# Mutations in a minibinder against a Caulobacter DUF4258 domain-containing protein

The starting design was a 64-residue minibinder that lay with two helices against its target, a DUF4258 domain-containing protein from Caulobacter. All structures and binding outcomes here were computed, and none was measured in an assay.

Target sequence: MSVQNDFQGRPVDLQKVRARAVVTDHALLRHIERVLLIPVEEIRADMLTDNVLLAMALKAPSVRAHDHQIVFAQDNPFVIVTVLTPSMHVRRSRRRKARWQKFQGQG

Starting design: SRSWSSEEVREAYGKLVEIASEYRAEIAANGGKALSPEVRAKFTHKFIRAIAELLYALRRRDRS

In silico complex, binder last:
């Protein structure tokens, strides 16, 4: 258990602080962009390949993009809500997956 | 909430740093010139995957 003092000399349990801490998606994106110097806006634009745009037009629940899967919002097929990679133990939404399989399974 | 995934977050972040270093090294090896569209797309896919895994690790840490 790690303990340090605050500005006023009070003991601080860093493990408890870590349990409460949150890195928002916005803060992480800025860190990636500004500290790691990764071109996040170009990457964001590049996610919208022709194949992804076609999948949106067809209202697919997801589309495979090389070694990852792009997942669209359940209530708006034009919104990307997450990306899944092979290392993730994906418990895809049963509703969303079953719907997509019906549209794809014809052939 | 359990903070079991701090090592996963660190690993995911480290992978992202590695990819960023590879990207810059490739640009330097190319004389500072723009990478071919194929090579650039390859790095874009690597970045997308690594960022997604980092976000996933952070969310698992927060929800567990």

On the binder's first helix, Y13, L16 and A20 covered a patch formed by target H31, I32, L36 and I38. The second helix ran from target I43, M47 and H68, past the strand residue V83, to L28 and D25. Each step mutated the binder and was compared with the working design, the best one up to that point.

## Step 1: E53I and D62E

Binder E53 hydrogen-bonded to target T85 and S87, while binder D62 had no steady contact. For binding to the target, E53I with D62E was predicted to be detrimental, and the pair was dropped. The variant could not be placed with confidence. Isoleucine cannot form glutamate's side-chain hydrogen bonds, a plausible cause, though neither mutation was isolated.

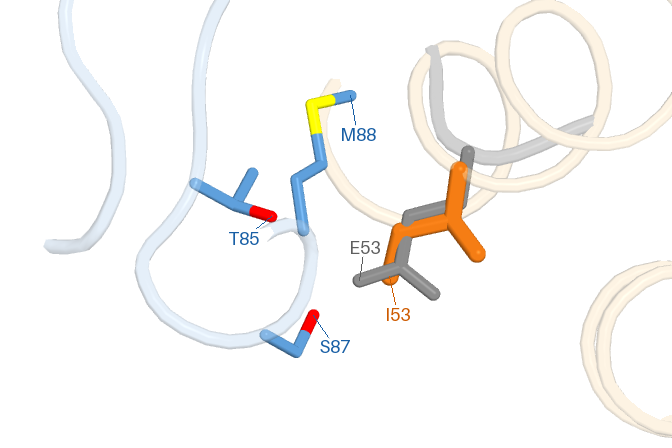
E53I beside target T85, S87 and M88, with the old side chain in gray, the new one in orange and target residues in blue. In every panel, a dashed line is a polar contact in that particular model; the text follows the consensus of the predictions, so the two can differ.

## Step 2: H45D

Binder H45 rested against target H66 and H68. Under H45D, predicted affinity went up, and the mutation entered the working design. The aspartate lay close to target D67, a pairing of like charges that would ordinarily be unfavorable, so the contacts did not explain the gain.

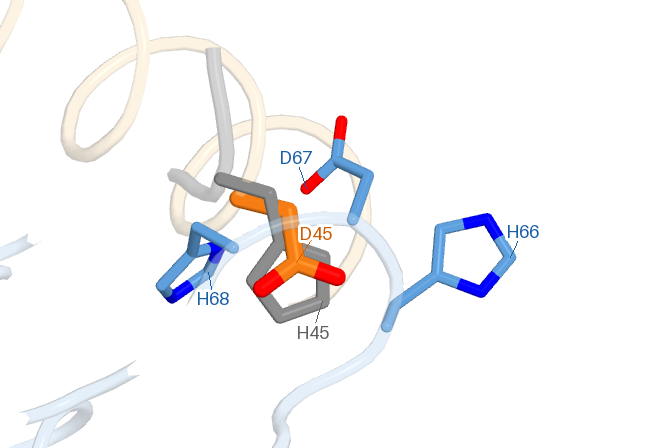
H45D with target H66, D67 and H68.

## Step 3: S5E, S21D and L55M

Binder S5 and S21 made no regular contact, and binder L55 packed against target L28. In the presence of S5E, S21D and L55M, modelled binding appeared enhanced, and all three were kept. E5 formed a salt bridge with target R18, M55 lay against target D25, and D21 stayed out of contact. The charge pair or methionine's flexible reach may have helped, but their effects were not separated.

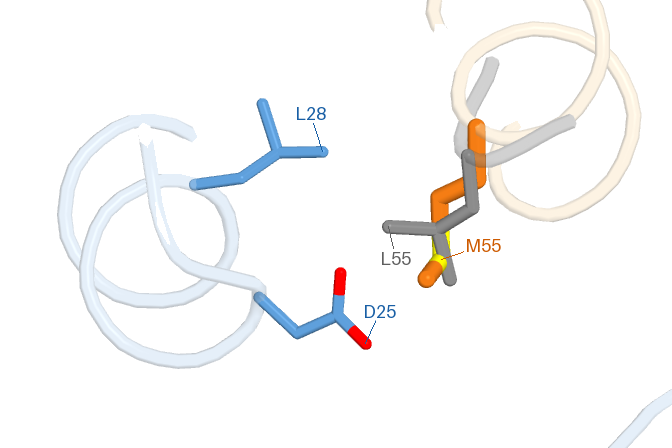
L55M near target D25 and L28.

## Step 4: Y23W and L58V

Binder Y23 lay on target P39, and binder L58 on target L28. With Y23W and L58V, predicted binding went up, and both were carried forward. Each new residue kept its predecessor's partner, and binder L54 now also reached target L28. Tryptophan may have covered the proline more fully, or the smaller valine may have let the helix settle closer.

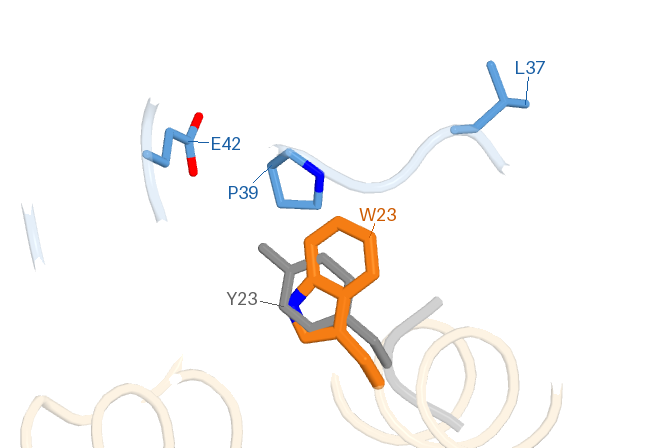
Y23W with target L37, P39 and E42.

## Step 5: D45R

Binder D45 packed against target H68 in the working design. For computed binding, D45R was about neutral, so D45 stayed. The arginine touched target H66 and H68. Elsewhere, binder D62 gained a hydrogen bond to the backbone of target V23, and binder R49 stopped packing on target D67. Since opposite charges fared alike, charge alone probably did not account for aspartate's advantage over histidine.

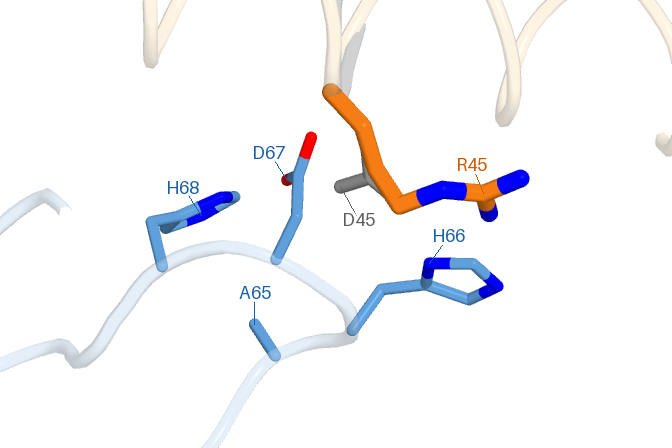
D45R beside target A65, H66, D67 and H68.

## Step 6: W23V

Binder W23 sat against target P39. Under W23V, predicted affinity went down, and the tryptophan was retained. Valine made no lasting contact with the target. Tyrosine and tryptophan had both reached the proline, which suggested that this position needed a long side chain with a broad face.

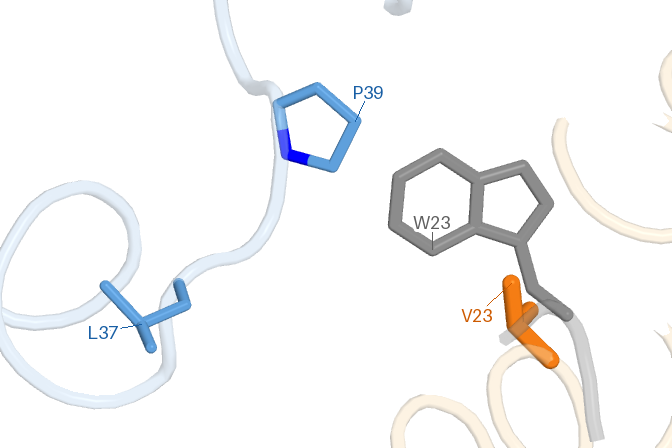
W23V near target L37 and P39.

## Step 7: R2N and L54V

Binder R2, in a loop, had no steady partner, and binder L54 touched target L28. In the presence of R2N and L54V, modelled binding appeared diminished, and neither was kept. N2 remained out of contact and V54 still met target L28. The shorter valine may have filled the space less well, but the contacts offered no clear explanation.

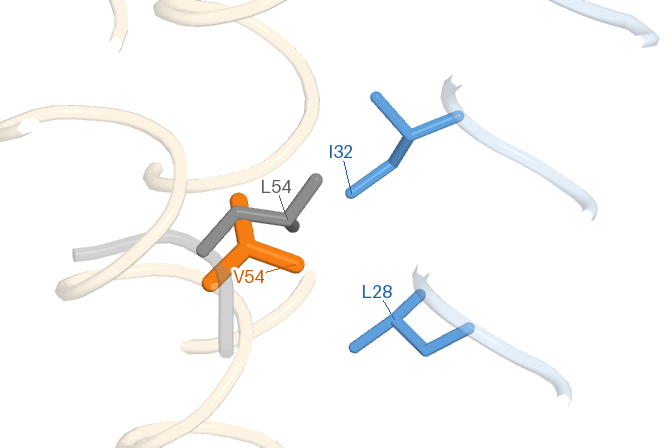
L54V with target L28 and I32.

## Step 8: R40K and A52D

Binder R40 formed a salt bridge with target D46, and binder A52 packed against target V83. With R40K and A52D, predicted binding fell sharply, and the pair was rejected. K40 kept the bridge and added one to target E42. D52 only grazed target V83, T85 and M88, and binder E53 lost its hydrogen bond and packing with target T85. A charge forced against a nonpolar strand residue was the likelier cause, although the two mutations were tested together.

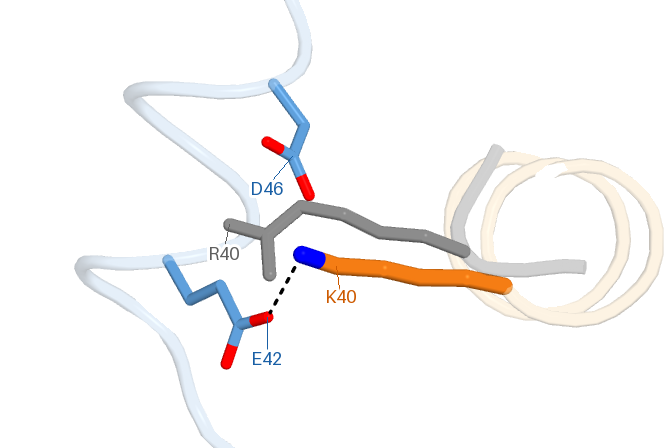
R40K beside target E42 and D46.

## Step 9: E53H

Binder E53 packed on target T85 and hydrogen-bonded to both T85 and S87. For binding to the target, E53H was predicted to be detrimental, so the glutamate remained. Histidine merely brushed those residues. Polarity alone seemed insufficient, probably because a flexible carboxylate could accept bonds from their hydroxyl groups where a rigid ring could not.

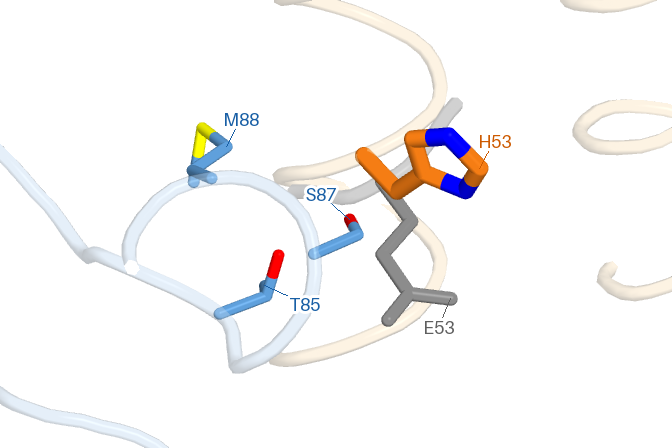
E53H with target T85, S87 and M88.

## Step 10: R40D, I51K and D62Y

Binder R40 paired with target D46, binder I51 packed against target I32, and binder D62 lightly touched target V22 and V23. Under R40D, I51K and D62Y, predicted affinity dropped steeply, and all three were discarded. No reliable binding position emerged. Reversing the charge opposite target D46 and putting lysine into a hydrophobic contact were both plausible causes, and a role for the tyrosine could not be excluded.

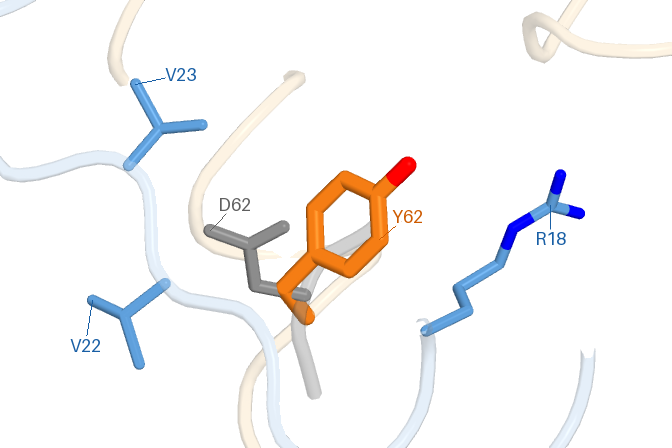
D62Y near target R18, V22 and V23, with the variant laid onto the earlier design's pose.

## Step 11: R49E, E53F and Y56N

Binder R49 formed a salt bridge with target D67 and touched T85 and P86. Binder E53 bonded to target T85 and S87, while binder Y56 bonded to target T82 and lay on M88. In the presence of R49E, E53F and Y56N, modelled binding appeared diminished, and the set was dropped. E49 brought a like charge near target D67, F53 scarcely reached target T85 and S87, and N56 bonded to the backbone of target V83. Any of these could have contributed, though the loss fitted the earlier replacements of E53.

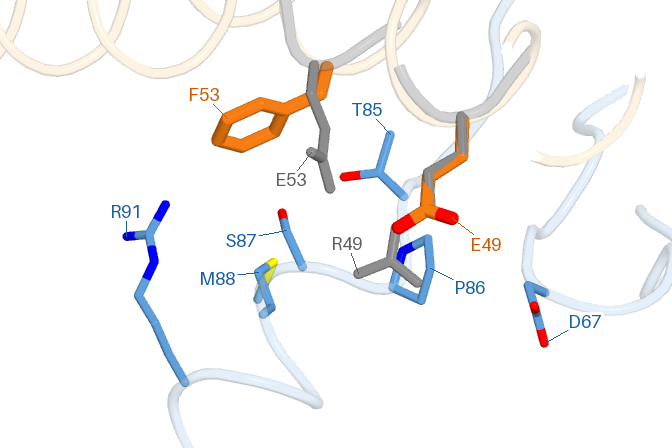
R49E and E53F with target D67, T85, P86, S87, M88 and R91.

## Step 12: F47R

Binder F47 packed against target I38 and I43. With F47R, computed binding went down by a large margin, and the phenylalanine stayed. Arginine touched only target I43, and binder W23 lost its contact with target P39. A charged group probably suited the isoleucine patch poorly, and the aromatic ring may also have supported the neighboring packing.

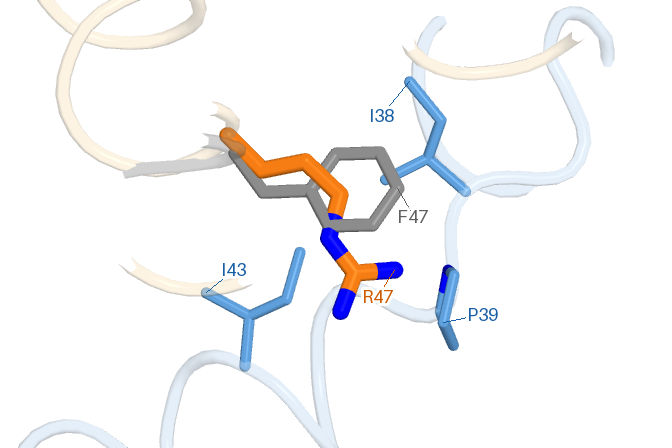
F47R beside target I38, P39 and I43.

## Step 13: D62N

Binder D62 made only glancing contact with target V22 and V23. For binding to the target, D62N was predicted to be beneficial, and it joined the working design. Asparagine packed on target V22 and hydrogen-bonded to the backbone of target V23. A neutral amide can both donate and accept hydrogen bonds, and it was probably easier than a carboxylate to bury beside valines.

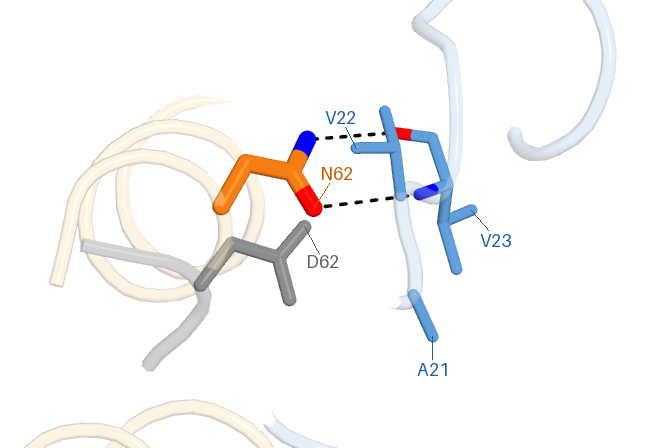
D62N with target A21, V22 and V23.

## Step 14: A52L

Binder A52 lay against target V83. Under A52L, predicted affinity fell steeply, and the alanine was kept. Leucine touched target V83 and T85, but binder D45 lost target H68, binder I48 lost target V83, and binder E53 lost its bond to target T85. The larger side chain probably wedged the helix away. Aspartate here had accompanied the loss of the same bond, pointing to a limit on size.

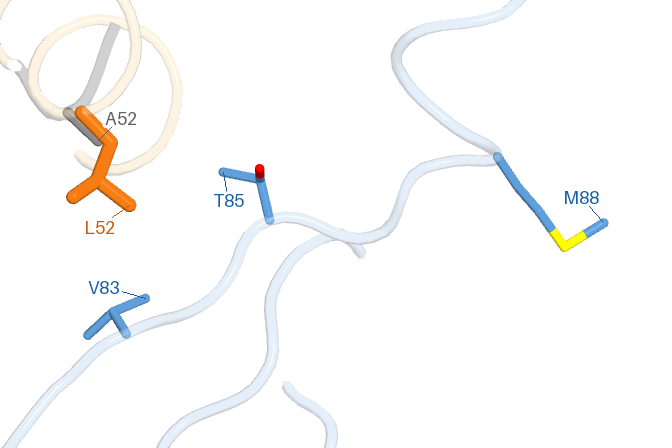
A52L near target V83, T85 and M88.

## Step 15: Y13E, I48V and R49V

Binder Y13 bonded to target H31 and packed on H31 and L36. Binder I48 sat among target I43, M47, H68 and V83, and binder R49 paired with target D67 and touched T85. In the presence of Y13E, I48V and R49V, modelled binding appeared largely unaffected, and the working design stood. E13 kept the hydrogen bond, V48 kept every partner except target I43, and V49 packed on target H68, T85 and P86. Binder L16 lost target L36. The salt bridge seemed dispensable in this combination, though gains and losses may have cancelled.

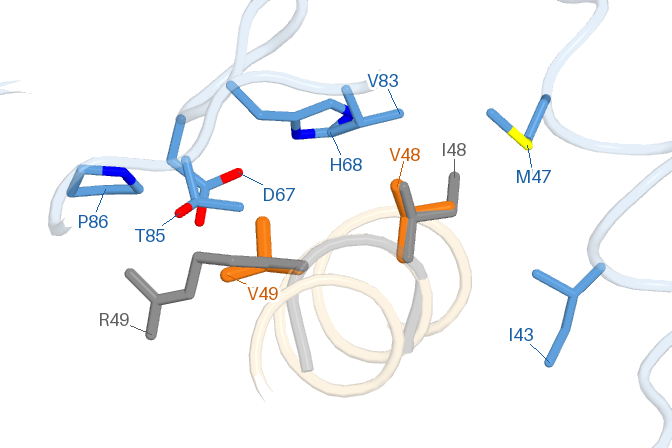
I48V and R49V with target I43, M47, D67, H68, V83, T85 and P86.

## Step 16: R49K

Binder R49 packed against target D67 and T85 and formed a salt bridge with the former. With R49K, predicted binding stayed about where it was, and the arginine remained. Lysine preserved the packing without the bridge, again suggesting that this charge pair contributed little.

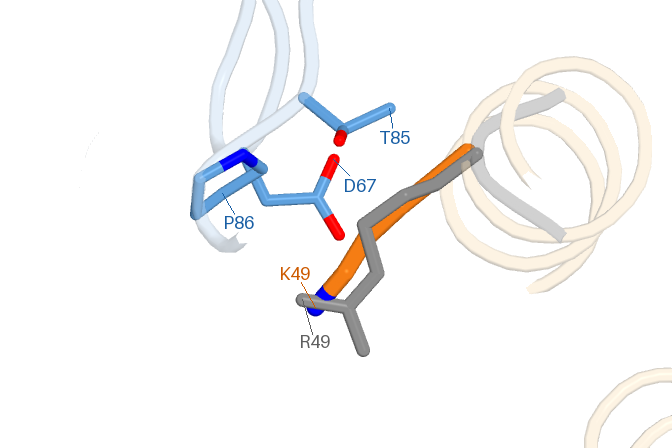
R49K beside target D67, T85 and P86.

## Step 17: I48H

Binder I48 filled the space between target I43, M47, H68 and V83. For binding to the target, I48H was predicted to be strongly detrimental, and it was rejected. Histidine gained a hydrogen bond to the backbone of target I43 but lost contact with target V83. Since valine had been tolerated alongside other mutations, this largely nonpolar pocket seemed to favor a branched aliphatic group over a polar ring.

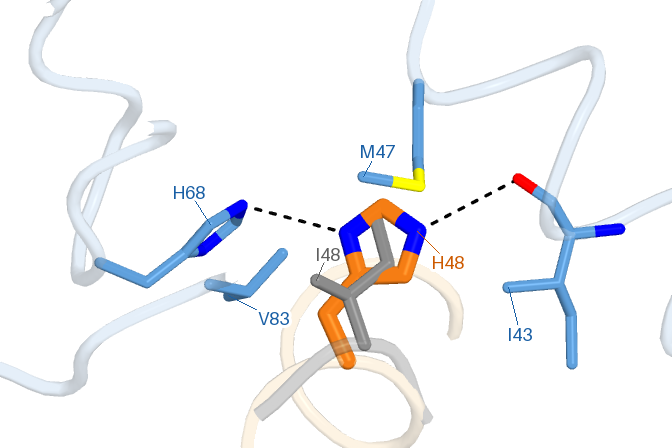
I48H with target I43, M47, H68 and V83.

## Step 18: N62Q

Binder N62 touched target V22 and bonded to the backbone of target V23. Under N62Q, predicted affinity held roughly steady, so N62 stayed. Glutamine kept both interactions and also packed on target V23, while binder V58 lost its contact with that residue. The amide apparently mattered more than side-chain length.

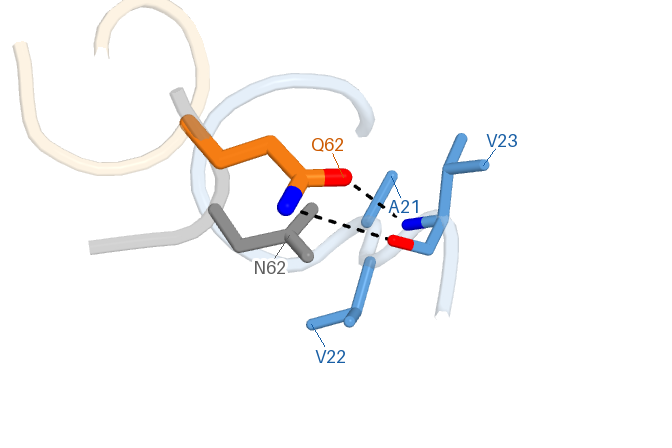
N62Q near target A21, V22 and V23.

## The final design

The best design was the one reached in step 13, carrying S5E, S21D, Y23W, H45D, L55M, L58V and D62N. Its predicted binding was far better than that of the starting design, and its interface was modelled with confidence. The salt bridge between binder E5 and target R18 was no longer among its contacts.

Final design: SRSWESEEVREAYGKLVEIADEWRAEIAANGGKALSPEVRAKFTDKFIRAIAELMYAVRRRNRS

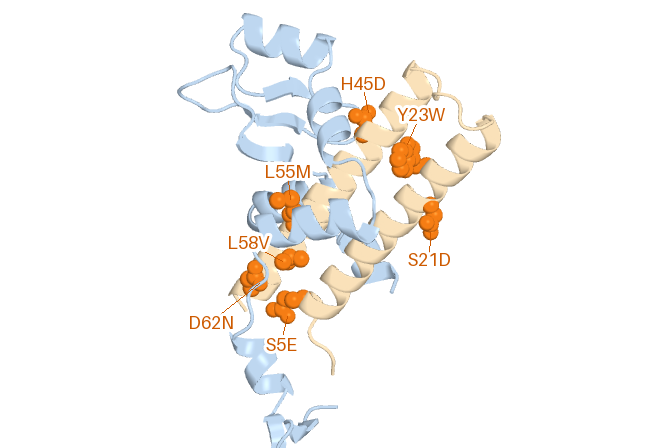
The final complex, with the target in pale blue, the binder in pale orange and side chains that differ from the start as orange spheres.

## What the predictions favored

The predictions favored a close-fitting hydrophobic center on the binder's second helix: an aromatic F47 against target I38 and I43, a branched aliphatic residue at 48 against target M47 and V83, and a small alanine at 52 over V83. Binder L16, I51, L54, M55 and V58 extended the nonpolar cover across target L28, I32 and L36, although none was tested alone.

Around that center, they favored a large aromatic residue at binder position 23 on target P39, glutamate at 53 for target T85 and S87, and a neutral amide at 62 for the backbone of target V23. Aspartate and arginine served about equally at 45, and position 49 did not appear to need its salt bridge.

The changes to avoid were charge at 47, a polar ring at 48, added bulk at 52, a small side chain at 23 and replacement of E53. Acid at 40 and lysine at 51 were also suspect, but were seen only in combination. New contacts did not make up for a disturbed center, since both A52L and I48H gained an interaction yet greatly weakened predicted binding.